Biochemist: The target is a DUF2384 domain-containing protein from Gemmatimonadota: MIGQIAKPRKQAMGGIETAEALGGAAVLGKEVESEIDFVHLVQQGLPASAIDRLVDLGDLSPAELDEIIPRRTVSHARGRSRLSSELSDRVARAAGTIAFAHEVFGERVKANRWLRRSNRVLDDATPLSLLRSGSGAQLVETILTRIAYGVYS

The starting design is a 66-residue minibinder: GDEEKIEKFAKHLSKFIEEEGEKFTAEELEQYADFLIYKYDLDENPELLERALEIAKKYIEEHMSR

This is the structural model for those sequences.
Amino acid sequence: MIGQIAKPRKQAMGGIETAEALGGAAVLGKEVESEIDFVHLVQQGLPASAIDRLVDLGDLSPAELDEIIPRRTVSHARGRSRLSSELSDRVARAAGTIAFAHEVFGERVKANRWLRRSNRVLDDATPLSLLRSGSGAQLVETILTRIAYGVYS
Amino acid sequence: GDEEKIEKFAKHLSKFIEEEGEKFTAEELEQYADFLIYKYDLDENPELLERALEIAKKYIEEHMSR
């Protein structure tokens, strides 16, 4: 059992990893070196460009972005330099979950296809559509965590 | 080809259920099978997808009936 050959079991992403998925200091305007750093950043508001990073992570169409963040909210947010704390939390949550799917699948293309497939366990919702809410994102992360356990066991 | 993908999927799922299945609920096994469908690119062809889902349903039901 050599850890260098097999990756450790993956867990849902923390704030440091989510910050990197959103483009790191170059996008966020500050280094995120701890979980509390990310909490404070989200409370202060992510840069409006974080929505663009979310779109890029998931290869989201405007309609798919609308399933996570209503179109009027996106339009209003793009007219400002920073997102509200509530919208920042939603963006961070969705980005972290998408990035976690990328890690579990080992690449983005298959992961992004999986995010779009109706899922019987999710009452025929897609994982992507569940990212609208904290509880939906948590459910998707739980599924991904169990898949990751199977991948590395 | 397509038959090779199905065969790899079925062998992988069968072995996983045999070795680890008692640690997973039926719903969790369904999610793992779904992951394998994407891993082996079985989602790209509707006919292959349907076959893979049927295999997964059969294997999981047989496991849970014990």
């Amino acid at each position: 059992m050599i850890g260098q050959i097999a990756k450790p079991r993956k867990q849902a992403m923390g704030g440091i990893e989510t910050a990197e998925a959103l483009g790191g200091a170059a996008v966020l305007g500050k280094e995120v070196e701890s979980e509390i750093d990310f909490v404070h950043l989200v409370q202060q508001g992510l840069p409006a460009s974080a929505i663009d990073r979310l779109v890029d992570l998931g290869d989201l169409s405007p309609a798919e972005l609308d399933e996570i963040i209503p179109r009027r909210t996106v339009s209003h947010a793009r007219g400002r330099s920073r997102l509200s704390s509530e919208l920042s939390d939603r963006v961070a949550r969705a980005a972290g979950t998408i990035a976690f799917a990328h890690e579990v699948f080992g690449e983005r293309v298959k992961a992004n296809r999986w995010l779009r497939r109706s899922n019987r366990v999710l009452d025929d919702a897609t994982p992507l559509s569940l990212l609208r809410s904290g509880s939906g994102a948590q459910l998707v992360e739980t599924i991904l965590t169990r898949i990751a356990y199977g991948v590395y066991s | 080809g397509d038959e090779e993908k199905i065969e790899k999927f079925a062998k992988h799922l069968s072995k996983f259920i045999e070795e680890e299945g008692e640690k997973f609920t039926a719903e969790e096994l369904e999610q793992y099978a779904d992951f394998l469908i994407y891993k082996y690119d079985l989602d790209e062809n509707p006919e292959l997808l349907e076959r893979a889902l049927e295999i997964a349903k059969k294997y999981i039901e047989e496991h849970m009936s014990r």

How does it sit?

Structural biologist: Mainly on its second helix, where Q31, Y32, F35 and Y38 cover a patch that includes the target's F105, W114, I143, I147 and V151. Around them, acidic binder residues pair with the target's K110, R113, R120 and R146. Structures and outcomes here are computed, not measured, with each mutation judged by how the predicted interface scores.

Biochemist: What does Y38W do, in helix 2?

Structural biologist: The modelled interface deteriorates sharply. The tyrosine lies against the target's R113, W114 and R117, and the larger indole may not fit there. This candidate has no reliable pose, so that remains an inference.

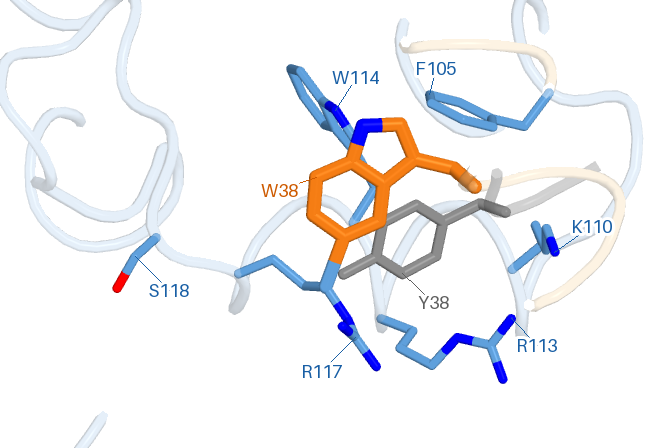
Y38W near the target's R113, W114 and R117, with the old side chain gray, the new one orange and target residues blue. Throughout, dashed lines are the polar contacts of just the one model drawn; some don't hold up in repeat predictions, and the text doesn't count them.

Biochemist: And Q31Y, in the same helix?

Structural biologist: Predicted affinity is lower. Tyrosine keeps the glutamine's packing against the target's V121 and I143 but loses its hydrogen bond to N119, so the amide probably matters.

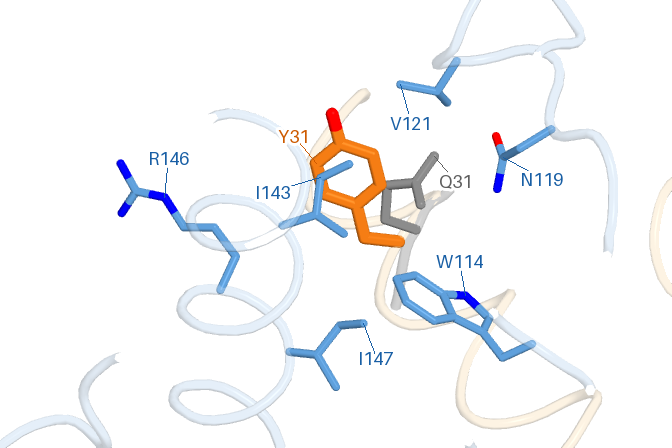
Q31Y with the target's N119, V121 and I143.

Biochemist: How about F16W, in helix 1?

Structural biologist: It is inferior by the score. Phenylalanine rests on the target's G150, where the lack of a side chain lets a ring approach the backbone. Tryptophan may be too bulky, though its candidate cannot be placed with confidence.

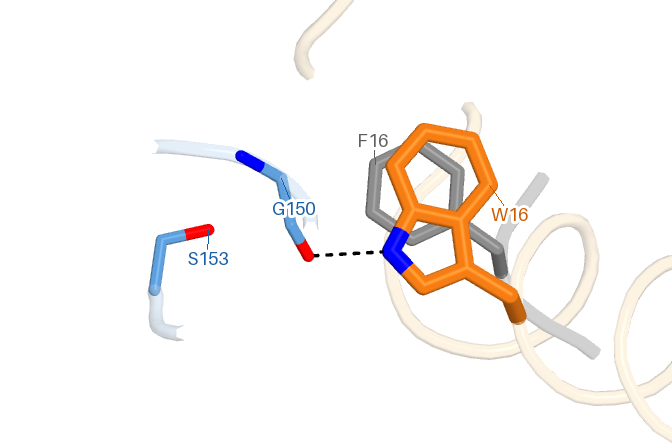
F16W beside the target's G150 and S153.

Biochemist: What happens with E28W, in helix 2?

Structural biologist: The modelled interface deteriorates. Tryptophan touches the target's I143 and R146 but gives up the glutamate's salt bridge to R146. The binder also loses K23's backbone hydrogen bond to R146 and L49's contact with R117. The added nonpolar surface apparently does not compensate.

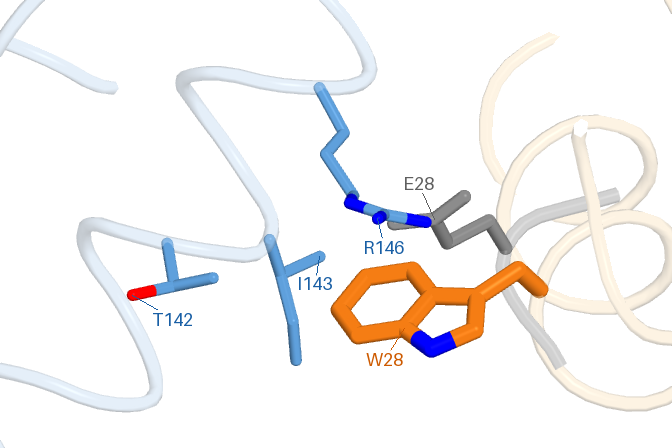
E28W with the target's I143 and R146.

Biochemist: And D41L, in the loop after helix 2?

Structural biologist: Predicted affinity is far lower, and no dependable pose emerges. Aspartate bridges to the target's K110 and R113, and leucine has no charge to offer either.

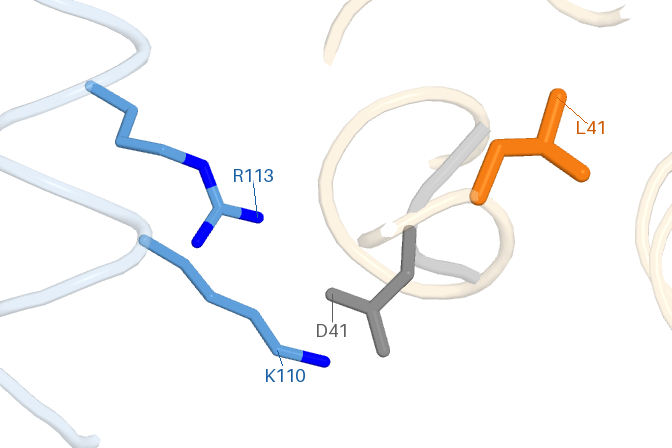
D41L, laid onto the parent's pose, near the target's K110 and R113.

Biochemist: What about L49F, in helix 3?

Structural biologist: The modelled interface improves greatly, and this candidate becomes the parent. Both side chains touch the target's R117, but a flat ring may suit arginine better. Elsewhere, the binder's E20 reaches S153 and Y38 gains a backbone hydrogen bond to K110, while Y38's packing on R117 and D41's bridge to R113 disappear. These exchanges do not clearly explain so large a gain.

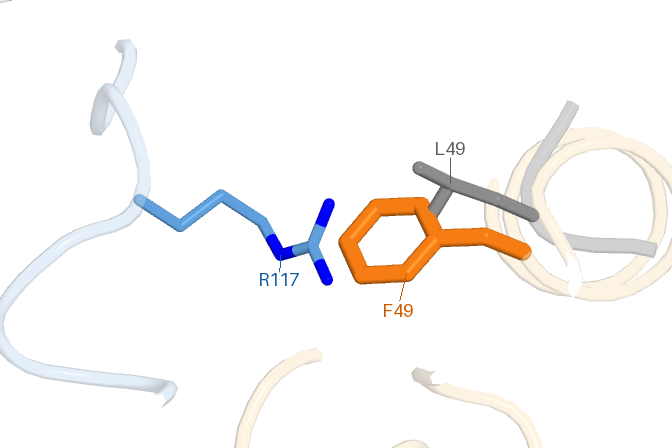
L49F beside the target's R117.

Biochemist: How does D34L fare, in helix 2?

Structural biologist: It is superior by the score and is carried forward alongside F49. Aspartate has no consistent partner on the target, whereas leucine packs against W114, plausibly extending the hydrophobic patch. The binder's Y38 also regains its contact with R117.

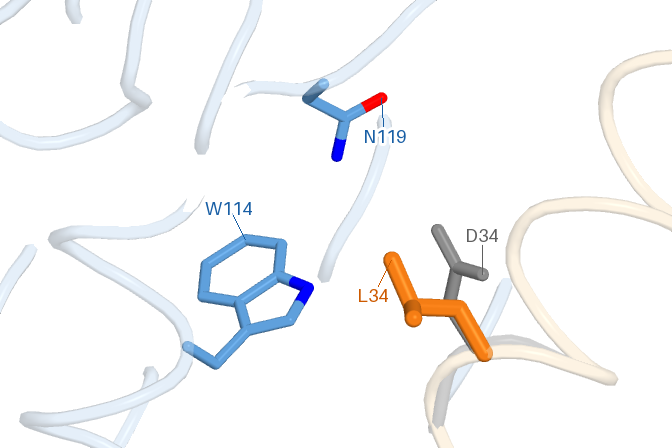
D34L with the target's W114 and N119.

Biochemist: And F24P, in the loop before helix 2?

Structural biologist: Predicted affinity drops steeply. Phenylalanine lies against the target's R146 and Y149, while proline only grazes R146 and may also reshape the loop. Some contacts appear elsewhere, but the binder loses L34's packing on W114 and the backbone hydrogen bonds from K23 to R146 and Y38 to K110.

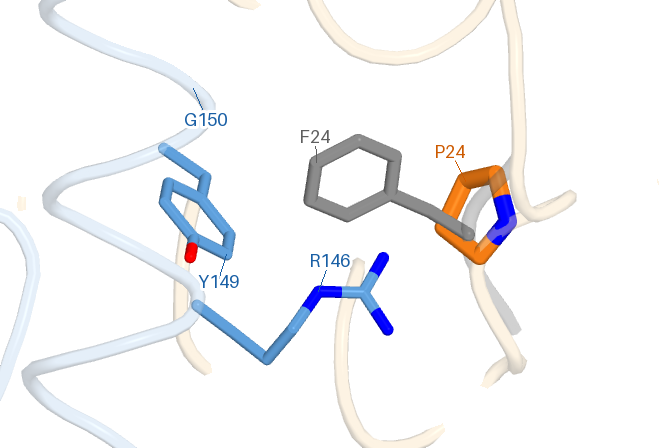
F24P near the target's R146, Y149 and G150.

Biochemist: What does Y38D do?

Structural biologist: It is far inferior by the score, with no trustworthy pose. In this parent, tyrosine packs against the target's F105, K110, R113, W114 and R117, and hydrogen-bonds to R117. Aspartate's charge might suit the basic neighbours, but it cannot fill that space. Taken with Y38W, this suggests a site matched to tyrosine's size and shape.

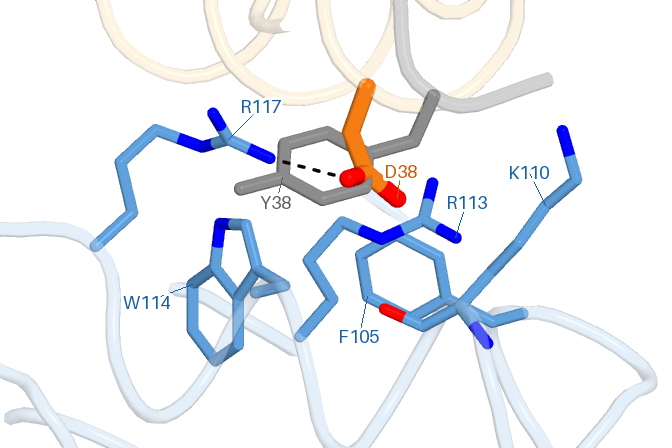
Y38D among the target's F105, K110, R113, W114 and R117.

Biochemist: And Y32H, in helix 2?

Structural biologist: Predicted affinity is essentially unchanged, and the parent keeps Y32. Tyrosine contacts the target's I147 and G150, and histidine contacts G150 and V151. Either ring seems able to cover this spot.

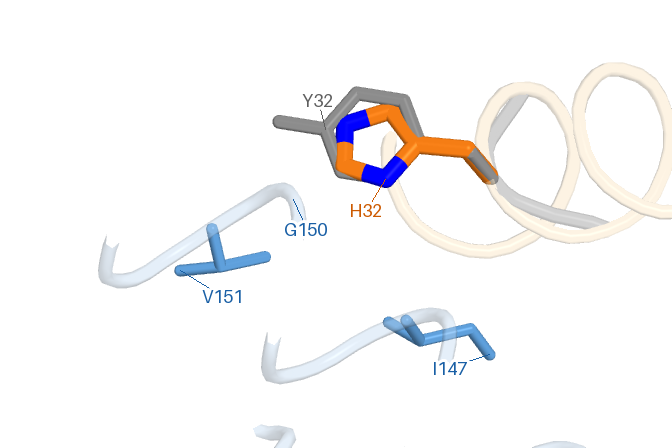
Y32H with the target's I147, G150 and V151.

Biochemist: How about F35N, one turn along?

Structural biologist: The modelled interface deteriorates severely. Phenylalanine sits among the target's F105, I147 and V151. Asparagine keeps only I147 and adds a hydrogen bond to W114, probably a poor exchange in such a nonpolar site. The whole binder shifts, moving its F16 from G150 onto R146 and Y149.

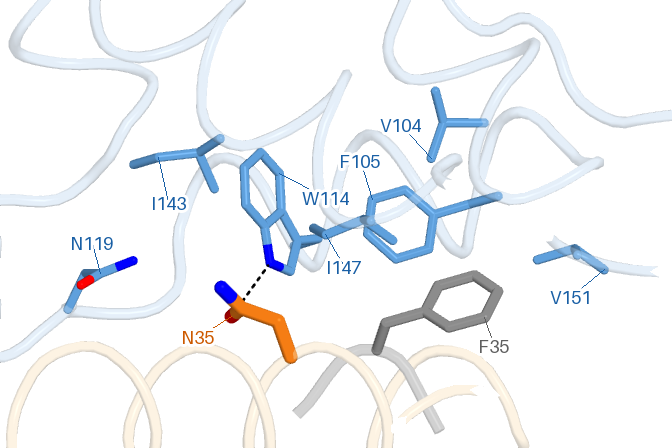
F35N near the target's F105, W114, I147 and V151.

Biochemist: What comes of F16Y?

Structural biologist: Predicted affinity is much lower. The ring still rests on the target's G150, and the binder's K23 loses its backbone hydrogen bond to R146, which hardly explains the size of the drop. Since tryptophan also scores below phenylalanine, there may be little room for extra bulk or polarity.

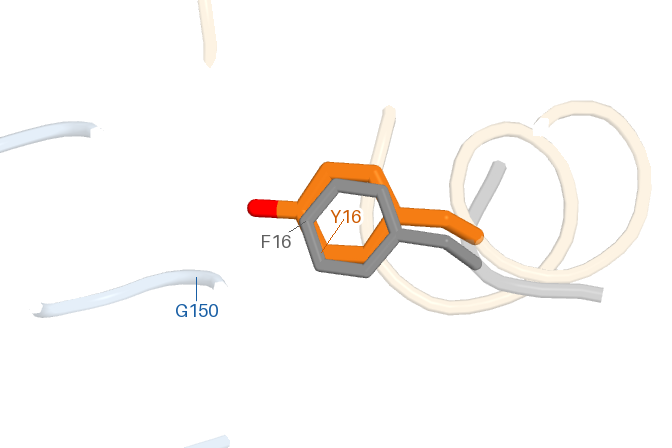
F16Y beside the target's G150.

Biochemist: And E20G, also in helix 1?

Structural biologist: This candidate is inferior by the score. Glutamate only brushes the target's S153, and glycine makes no lasting contact. So little is lost that glycine's tendency to loosen helices may be the better explanation.

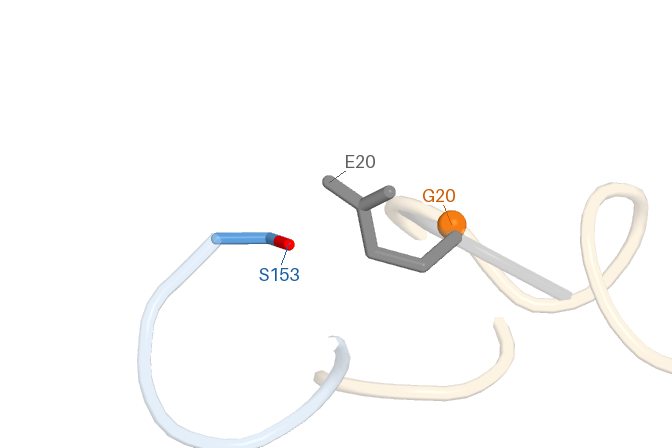
E20G near the target's S153.

Biochemist: What about D43F, in the loop after helix 2?

Structural biologist: The modelled interface deteriorates markedly. Aspartate has a salt bridge to the target's R113 and a backbone hydrogen bond to R117, and phenylalanine merely leans on R113. The binder's E44 stops packing there too, although K23 gains contact with Y149. Charge pairing seems to matter more here than a ring.

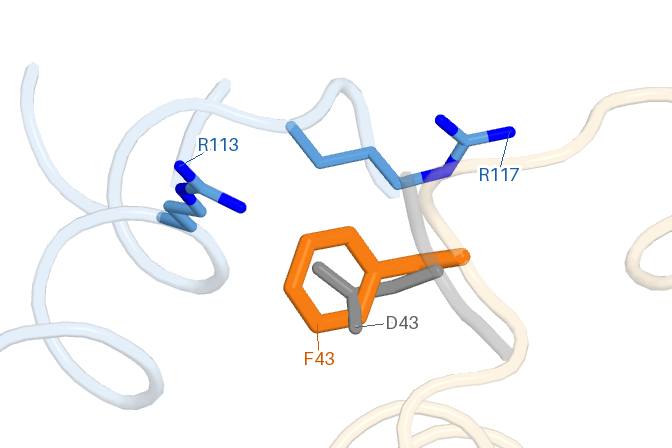
D43F with the target's R113 and R117.

Biochemist: How does K39Q fare, in helix 2?

Structural biologist: Predicted affinity is higher, making this the new parent. Glutamine keeps the backbone hydrogen bond to the target's K110 and adds a hydrogen bond to the backbone of F105. Removing a positive charge beside K110 may help as well. The binder's F24 also picks up contact with G150.

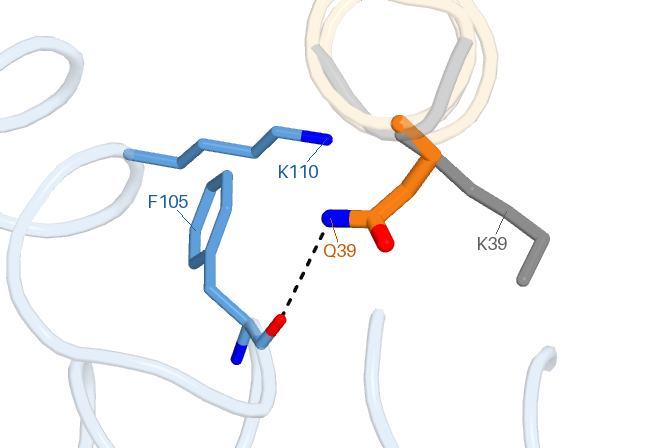
K39Q with the target's F105 and K110.

Biochemist: And F49Y?

Structural biologist: The score stays about level, so F49 remains. Both rings pack against the target's R117, consistent with the aromatic face mattering and the hydroxyl adding little.

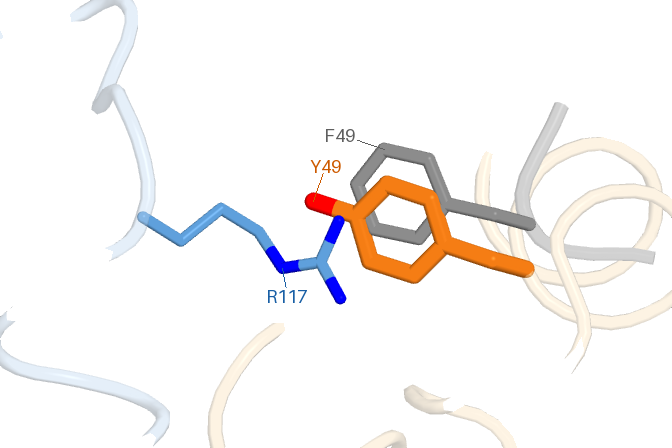
F49Y beside the target's R117.

Biochemist: Which design comes out best overall?

Structural biologist: The one carrying L49F, D34L and K39Q. Its interface is confidently predicted and far superior to the start by the score, though real binding is unknown.

Its sequence is: GDEEKIEKFAKHLSKFIEEEGEKFTAEELEQYALFLIYQYDLDENPELFERALEIAKKYIEEHMSR

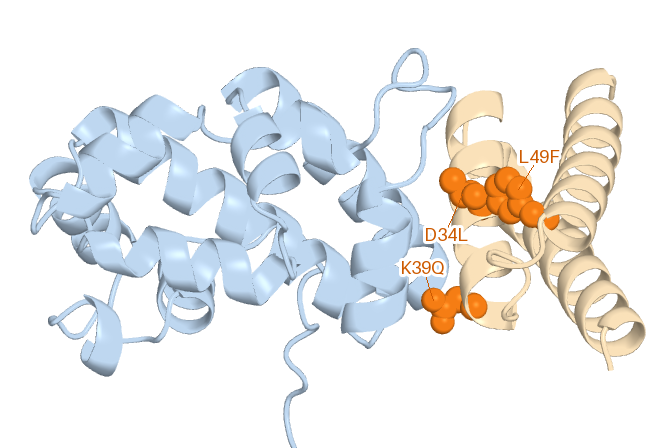
The final complex, with the target pale blue, the binder pale orange and side chains that differ from the start as orange spheres.

Biochemist: So what does this target want from a binder?

Structural biologist: The predictions favor a hydrophobic core on helix 2: phenylalanine at 35 against the target's F105, I147 and V151, leucine at 34 on W114, and tyrosine at 38 among R113, W114 and R117. On the flanks, they favor phenylalanine at 16 over the target's G150 and at 24 against R146 and Y149, and phenylalanine or tyrosine at 49 on R117. Position 32 accepts tyrosine or histidine.

Among polar residues, they favor glutamines at binder positions 31 and 39, hydrogen-bonding to the target's N119 and the backbone of F105, and acids at 28, 41 and 43, facing R146, K110 and R113. They argue against replacing those acids with hydrophobic side chains, enlarging the rings at 16 or 38, putting small polar residues at 35 or 38, and introducing glycine at 20 or proline at 24.